Designing a nanobody against a Campylobacterales lipase

The target is a lipase from Campylobacterales, possibly a single domain of it: MEDIRICYMGDSFVKGIGDPNKLGWAGRLSYISQNSERNITNYNLGVRGDTSADILARWESEAKVRLPHFSINCVVFSFGVNDTIVENGIARVAIAQSMKNLRDILGVAKVKYNTLMIGPPPIDDERQNISIKSYDEAYASVCNMLGVNYLSIFDKLINDEVWMEEVRNNDHAHPRENGYDILSQYIYDWSGWWFA

The starting nanobody, numbered sequentially rather than by an antibody scheme, is: QVQLVESGGGLVRPGGSLRLSCAASGSISSINILGWYRQAPGKQRELVARITSDGSTRYADSVKGRFTISRDNAKNAVYLQMNSLKPEDTAVYYCNAKLFMTRIYQYWGQGTQVTVSS

Predicted complex (target, then binder):
């Protein structure tokens, strides 16, 4: 029996805000990844509103208490939407600083743990989505340079009628149960996912 | 270090069949998962089928009923029987092996082209 422990690190999308089932994509992904050879411990460590800077400040200490030496330890990062929020004409975390934060996170994480990065999703805001797409592309470049597998989800989800309709009909940011189903299955089928 | 060597790709007409083979060379360590992924131009590499050491299988919905994965644990080899091939099956097919230690080690083959065309 493989003892697998996964910390899902990120913002409200990792947390699964909007999901009436309270699983998000992280809970669903862990569920469909289980089988008779695997015991997956799922730690959903999403925090509403977190930026790359917030995650940089907390991820290592939170992972350390959950990921002991003897298990198969994994960290999945997903963030960036909150970095793009404009306050007083300026992004909460500008793209260059966001990239630096990601490099600082992954430089440590890839050495200590099995590490993946999932890109930020689109929301119901055309102007902010232009920025989110730019951060997605920047994150893909950072991950490629560091040898960390990166899944871009922006283009998939912006063209998914179910995701966009649920986001629009909810709070203009977060999907409902069907959007999280779609995202979890997309990650599960991705070649970078460990537990297919 | 594990090395994966694929064979069996090629050009086939719609409705035809191909059998892909992949053998792992290197340490005798047990391989937890053997599988096949594919990548069409402009698309992400995606799972086709995988098989665990205890013989549990999983298939992409698009290939269920047409493709069959099998493995030979003594040889650390995996096979993909592809029947009723369609043009949308056209892709580079990659063998994949995963070993679960405290680290997850993942190994890829070089890829073999499968082209389904009249």
């Amino acid at each position: 029996m493989e003892d697998i422990r996964i910390c899902y690190m990120g913002d409200s999308f990792v947390k699964g805000i909007g999901d009436p089932n309270k699983l998000g994509w992280a809970g669903r992904l862990s569920y469909i990844s289980q089988n008779s050879e695997r015991n997956i411990t799922n730690y959903n460590l999403g925090v509403r509103g977190d930026t790359s800077a917030d995650i940089l400040a907390r991820w290592e200490s939170e992972a350390k208490v959950r990921l002991p030496h003897f298990s198969i330890n994994c960290v999945v990062f997903s963030f960036g939407v909150n970095d793009t929020i404009v306050e007083n004409g300026i992004a909460r975390v500008a793209i260059a600083q966001s990239m630096k934060n990601l490099r600082d996170i992954l430089g440590v994480a890839k050495v200590k743990y099995n590490t993946l990065m999932i890109g930020p999703p689109p929301i119901d805001d055309e102007r902010q989505n232009i920025s989110i797409k730019s951060y997605d592309e920047a994150y893909a470049s950072v991950c490629n340079m560091l040898g960390v597998n990166y899944l871009s989800i922006f283009d998939k989800l912006i063209n998914d009628e179910v995701w966009m309709e649920e986001v629009r009909n909810n709070d203009h940011a977060h999907p409902r149960e069907n959007g999280y189903d779609i995202l979890s299955q997309y990650i599960y089928d991705w070649s970078g996912w460990w537990f297919a | 270090q594990v090395q994966l060597v694929e064979s069996g790709g090629g050009l086939v007409r719609p409705g035809g069949s191909l059998r892909l083979s992949c053998a792992a060379s290197g340490s005798i360590s047990s391989i937890n998962i053997l599988g096949w992924y594919r990548q069409a131009p402009g698309k992400q590499r995606e799972l086709v089928a995988r098989i665990t050491s205890d013989g549990s299988t999983r298939y992409a919905d698009s290939v269920k009923g047409r493709f069959t994965i099998s493995r030979d644990n003594a040889k650390n080899a995996v096979y993909l029987q592809m029947n009723s091939l369609k043009p949308e099956d056209t892709a580079v097919y990659y063998c994949n092996a995963k070993l679960f230690m405290t680290r997850i080690y993942q190994y890829w083959g070089q890829g073999t082209q499968v082209t389904v065309s009249s």

Every structure and binding outcome described here comes from computational prediction, not from measurement.

The first design makes the substitution T102F in the nanobody's CDR3, and it is expected to be a much weaker binder. The backbone of Thr102 forms a hydrogen bond with the target's Asn114, whereas Phe102 only grazes Asn114 and Ile72. The nanobody also loses the backbone bond between its Leu47 and the target's Asp189, and the bond from its Arg103 to the backbone of the target's Tyr113. The bulky ring may shift the loop out of position.

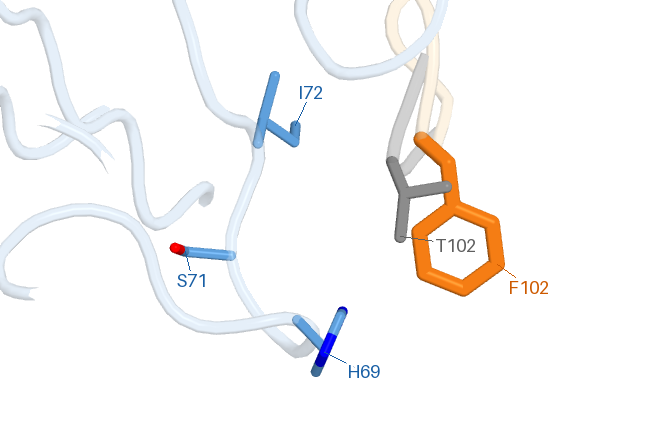
T102F near the target's His69, Ser71 and Ile72, with the old side chain in gray, the new one in orange and target residues in blue. In every panel, a dashed line is a polar contact in that particular model; the discussion ignores those that don't recur across predictions.

With R58Y+R103F, in CDR2 and CDR3 respectively, predicted affinity is far lower. In the parent sequence, Arg58 lies against the target's Tyr188 and hydrogen bonds to it, while Arg103 bonds to the backbone of the target's Lys110, Val111 and Tyr113 at the end of a helix. The variant cannot be placed reliably on the target, and neither substitution can be blamed separately.

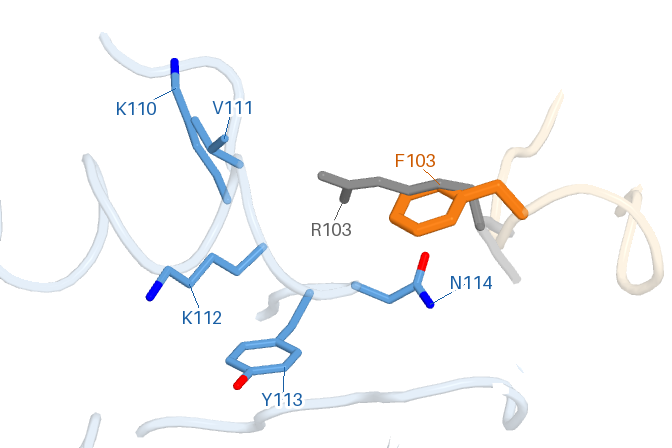
R103F beside the target's Lys110 through Asn114, with the variant laid onto the earlier design's pose.

D54E+R103F, again in CDR2 and CDR3, is predicted to be beneficial. Phe103 gives up the arginine's hydrogen bonds and rests against the target's Lys112 and Tyr113, whose hydrocarbon chain and ring are plausible partners for an aromatic group. Glu54 loses the aspartate's bond to the target's Ser36 but keeps its backbone bond to the target's Glu37, still lying against that residue despite their shared negative charge. The nanobody's Thr52 now touches Glu37 and bonds to it in place of Ser53. The credit belongs to the pair, and both substitutions enter the parent sequence.

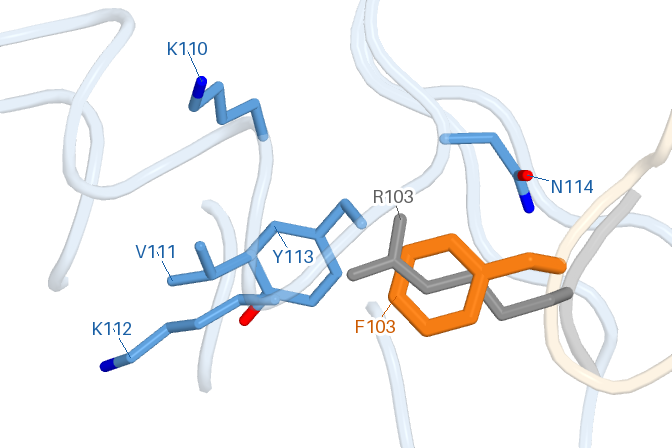
R103F beside the target's Lys110, Val111, Lys112, Tyr113 and Asn114.

The CDR3 substitution I104L is expected to hurt. Like isoleucine, leucine nestles among the target's Ile72, Asn114, Trp194 and Phe195 and makes a backbone hydrogen bond to Asn114. The visible difference is nearby, where the nanobody's Lys98 no longer lies against Trp194. Isoleucine branches closer to the backbone, which may suit this largely hydrophobic patch and the shape of the loop better.

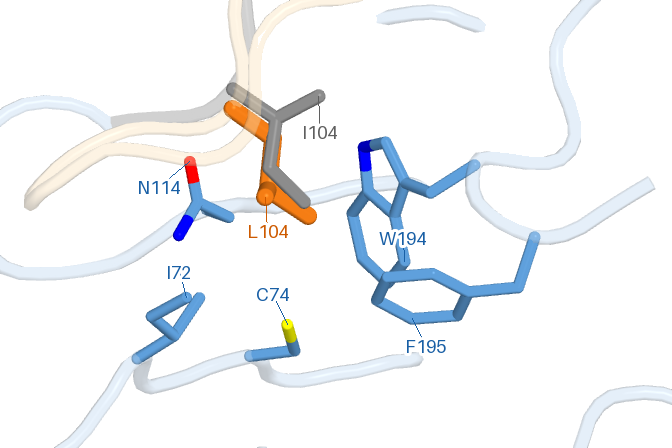
I104L among the target's Ile72, Cys74, Asn114, Trp194 and Phe195.

R58K in CDR2 is predicted to be strongly deleterious. In the current parent sequence, Arg58 rests on the target's Tyr188 and forms a salt bridge with its Asp189, while the lysine variant has no dependable binding pose. Positive charge alone appears insufficient here. Arginine ends in a flat group that can lie against an aromatic ring, and lysine does not.

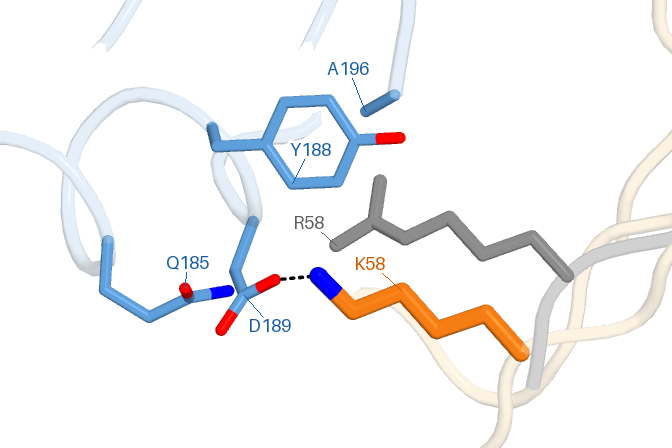
R58K near the target's Gln185, Tyr188, Asp189 and Ala196.

Next comes F103Q in CDR3, which is expected to give a much weaker binder. The phenylalanine's contacts with the target's Lys112 and Tyr113 disappear, leaving glutamine with just a light touch on Asn114. Glutamine seems to offer neither the ring's nonpolar surface nor the reach that let the original arginine bond to the target's backbone.

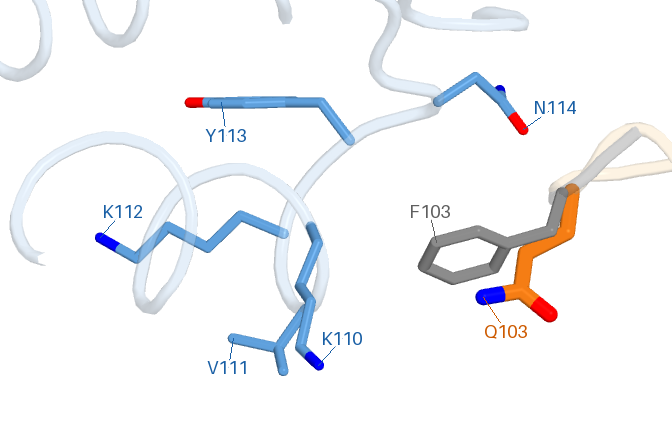
F103Q beside the target's Lys110 through Asn114.

Predicted affinity is far lower with I33W in CDR1. Ile33 only brushes the target's Arg38, Trp194 and Ala196, while tryptophan presses against Arg38, Phe195 and Ala196. The nanobody's Arg50 is also no longer close to the like-charged Arg38. Both changes look favorable, so the contacts do not explain the result, though the large ring may crowd its neighbors.

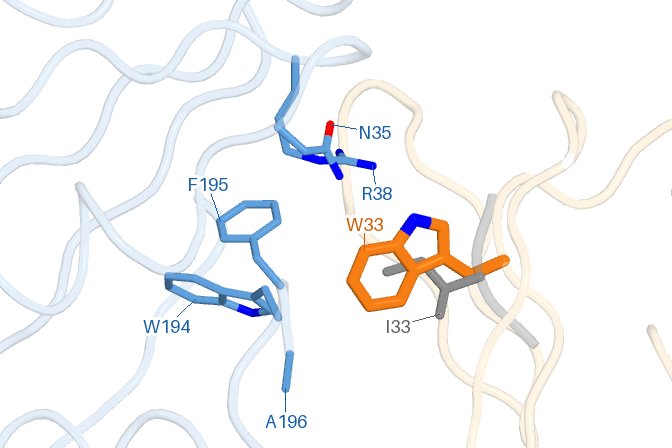
I33W near the target's Asn35, Arg38, Trp194, Phe195 and Ala196.

The combination E54A+F100D, in CDR2 and CDR3, is expected to hurt badly. In the parent sequence Glu54 lies against the target's Glu37, and Phe100 against its Glu2 and Phe195. No trustworthy complex emerges for the variant. Putting a negative charge beside Glu2 while removing a ring from Phe195 is a plausible cause, but the shortened side chain at position 54 could also contribute.

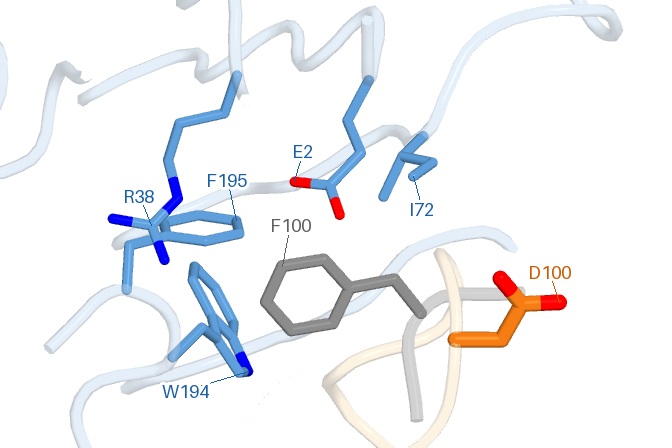
F100D near the target's Glu2, Arg38, Ile72, Trp194 and Phe195, with the variant laid onto the earlier design's pose.

I104P in CDR3 is predicted to be highly deleterious. Ile104 contributes both side-chain packing around the target's Ile72, Trp194 and Phe195 and a backbone bond to its Asn114, and with proline the nanobody's placement becomes uncertain. Proline has no backbone NH and restricts the shape of the chain, so it probably disturbs both roles.

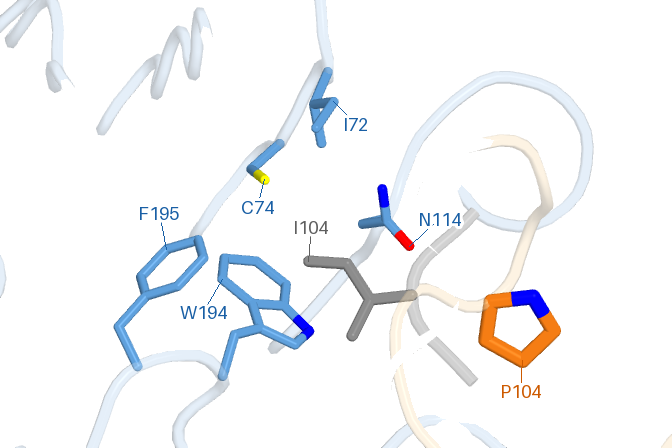
I104P among the target's Ile72, Cys74, Asn114, Trp194 and Phe195.

The design carrying N32H in CDR1 is expected to be a weaker binder. Asn32 hydrogen bonds to the target's Glu2, whereas histidine makes only glancing contact with Glu2 and Arg38. Elsewhere, the nanobody's Phe103 gains contact with the target's Asn114, but its Glu54 loses the backbone bond to Glu37. The lost polar contacts may outweigh the added packing.

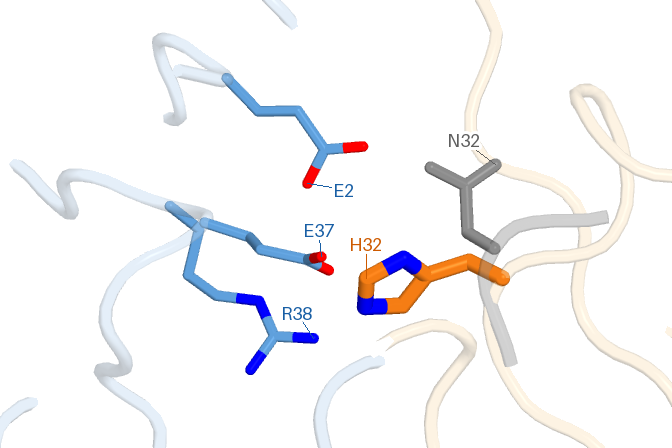
N32H near the target's Glu2, Glu37 and Arg38.

With E54Y in CDR2, predicted affinity drops sharply. Tyrosine keeps the packing and the backbone bond with the target's Glu37, and it removes the pairing of two negative charges. These contacts do not account for the drop, and they show that relieving an apparent repulsion need not improve a prediction.

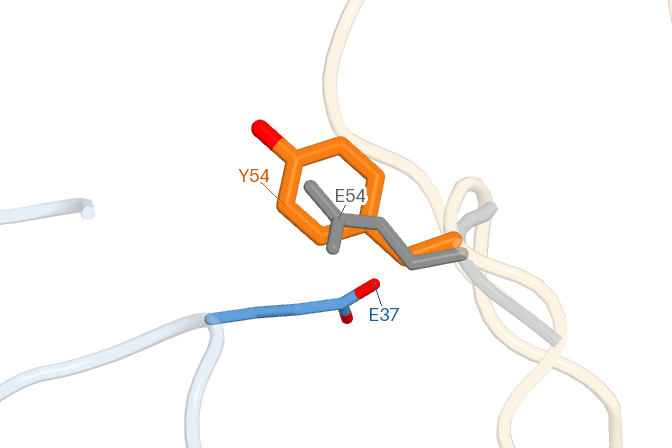
E54Y next to the target's Glu37.

M101Y in CDR3 is expected to make a far weaker binder. Met101 has only marginal contact with the target's Ile72, and the tyrosine variant settles into no convincing pose. With so little direct contact to lose, the cause may be that the loop accommodates a rigid ring poorly.

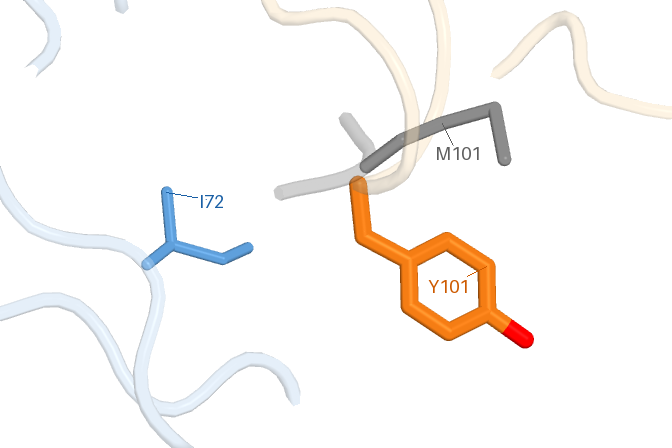
M101Y near the target's Ile72, with the variant laid onto the earlier design's pose.

At the same position, M101G is predicted to be beneficial. Glycine, like methionine, hardly contacts the target's Ile72. The changes are elsewhere: the nanobody's Arg58 gains a hydrogen bond to the backbone of the target's Tyr188, and its Lys98 loses one to the backbone of Trp193. Together with the tyrosine result, this suggests that position 101 matters through loop shape, with glycine giving CDR3 freedom to settle. Gly101 joins the parent sequence.

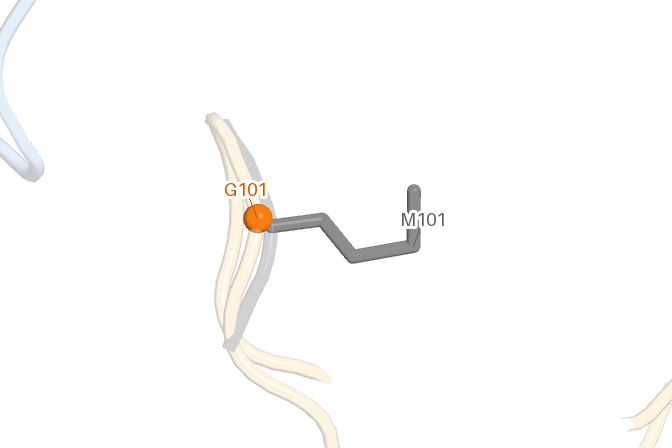
M101G, with no target residue close enough to be drawn.

R58Y in CDR2, this time on its own, is expected to help. Arginine's salt bridge to the target's Asp189 and its bond to the backbone of Tyr188 are lost, but tyrosine still lies against Tyr188 and hydrogen bonds to Gln185 on the same helix. The nanobody's framework residue Leu47 gains packing with Tyr188 and Asp189, while its Asn32 loses the bond to the target's Glu2 and its Phe103 loses touch with Val111. A flat side chain with a polar tip seems to suit this helix.

Tyr58 is carried forward. The earlier R58Y+R103F design, with its far lower predicted affinity, differs from this one only in lacking D54E and M101G, so a substitution's effect can depend heavily on the surrounding sequence.

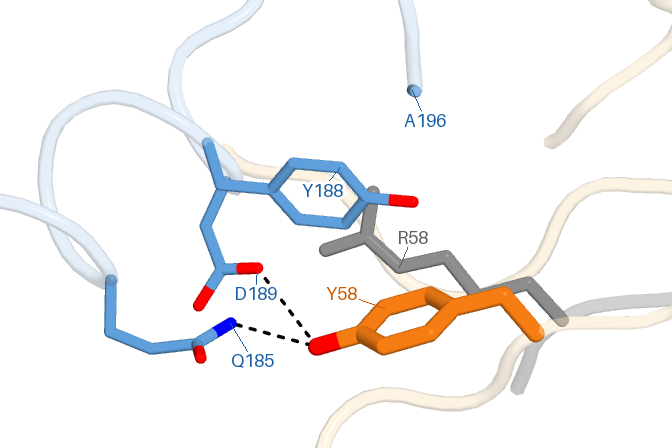
R58Y near the target's Gln185, Tyr188, Asp189 and Ala196.

Y58F+F103R, in CDR2 and CDR3, is predicted to be deleterious. Phe58 stays against the target's Tyr188 but has no hydroxyl to bond with Gln185. Arg103 trades the ring's packing against the target's Lys112 and Tyr113 for hydrogen bonds to the backbone of Lys110, Val111 and Tyr113. The nanobody's Asn32 regains its bond to the target's Glu2, while its Gln106 loses one to the backbone of Ser191. Either substitution could be responsible, and neither is kept.

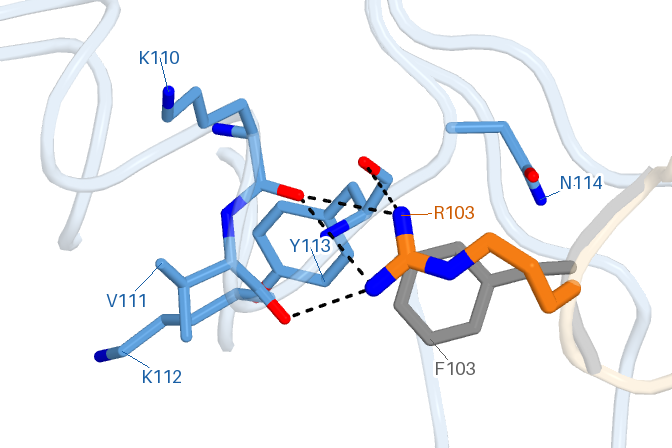
F103R beside the target's Lys110 through Asn114.

The best design overall carries D54E+R58Y+M101G+R103F. It has a confidently modelled interface and is expected to be a much stronger binder than the starting nanobody: QVQLVESGGGLVRPGGSLRLSCAASGSISSINILGWYRQAPGKQRELVARITSEGSTYYADSVKGRFTISRDNAKNAVYLQMNSLKPEDTAVYYCNAKLFGTFIYQYWGQGTQVTVSS

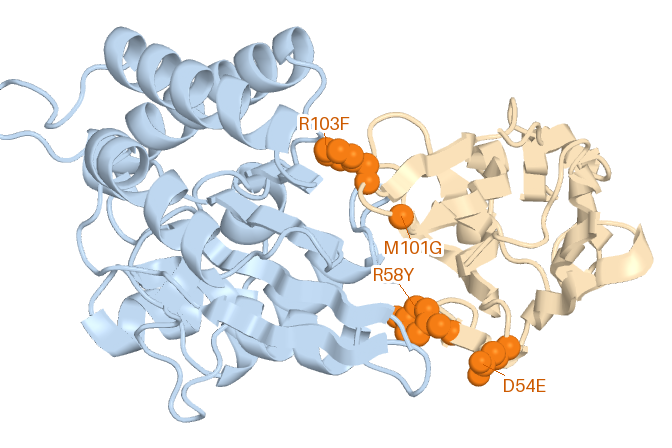
The final complex, with the target in pale blue, the nanobody in pale orange and the side chains that differ from the start as orange spheres.

Against this lipase, the predictions favor a CDR3 that covers the hydrophobic patch around the target's Ile72, Trp194 and Phe195, using Phe100, the hydrocarbon chain of Lys98 and, in preference to leucine, Ile104. The backbones of the nanobody's Thr102 and Ile104 bond to the target's Asn114, glycine is favored at position 101, and Phe103 supplies a ring for the target's Lys112 and Tyr113. In CDR2, Tyr58 offers a flat face to the target's Tyr188 and a hydroxyl to Gln185, while Thr52, Ser53 and Glu54 surround the target's Glu37 and Arg50 holds its Ala196. The framework takes part too, with Leu47 against the target's Tyr188 and Asp189, and Tyr37, Arg45 and Trp108 around its Ser191.

The predictions disfavor the bulky rings tried at nanobody positions 33, 54, 101 and 102, along with histidine at 32, lysine at 58, glutamine at 103 and proline at 104. Aspartate at 100 is also suspect, although it was tried only alongside another substitution.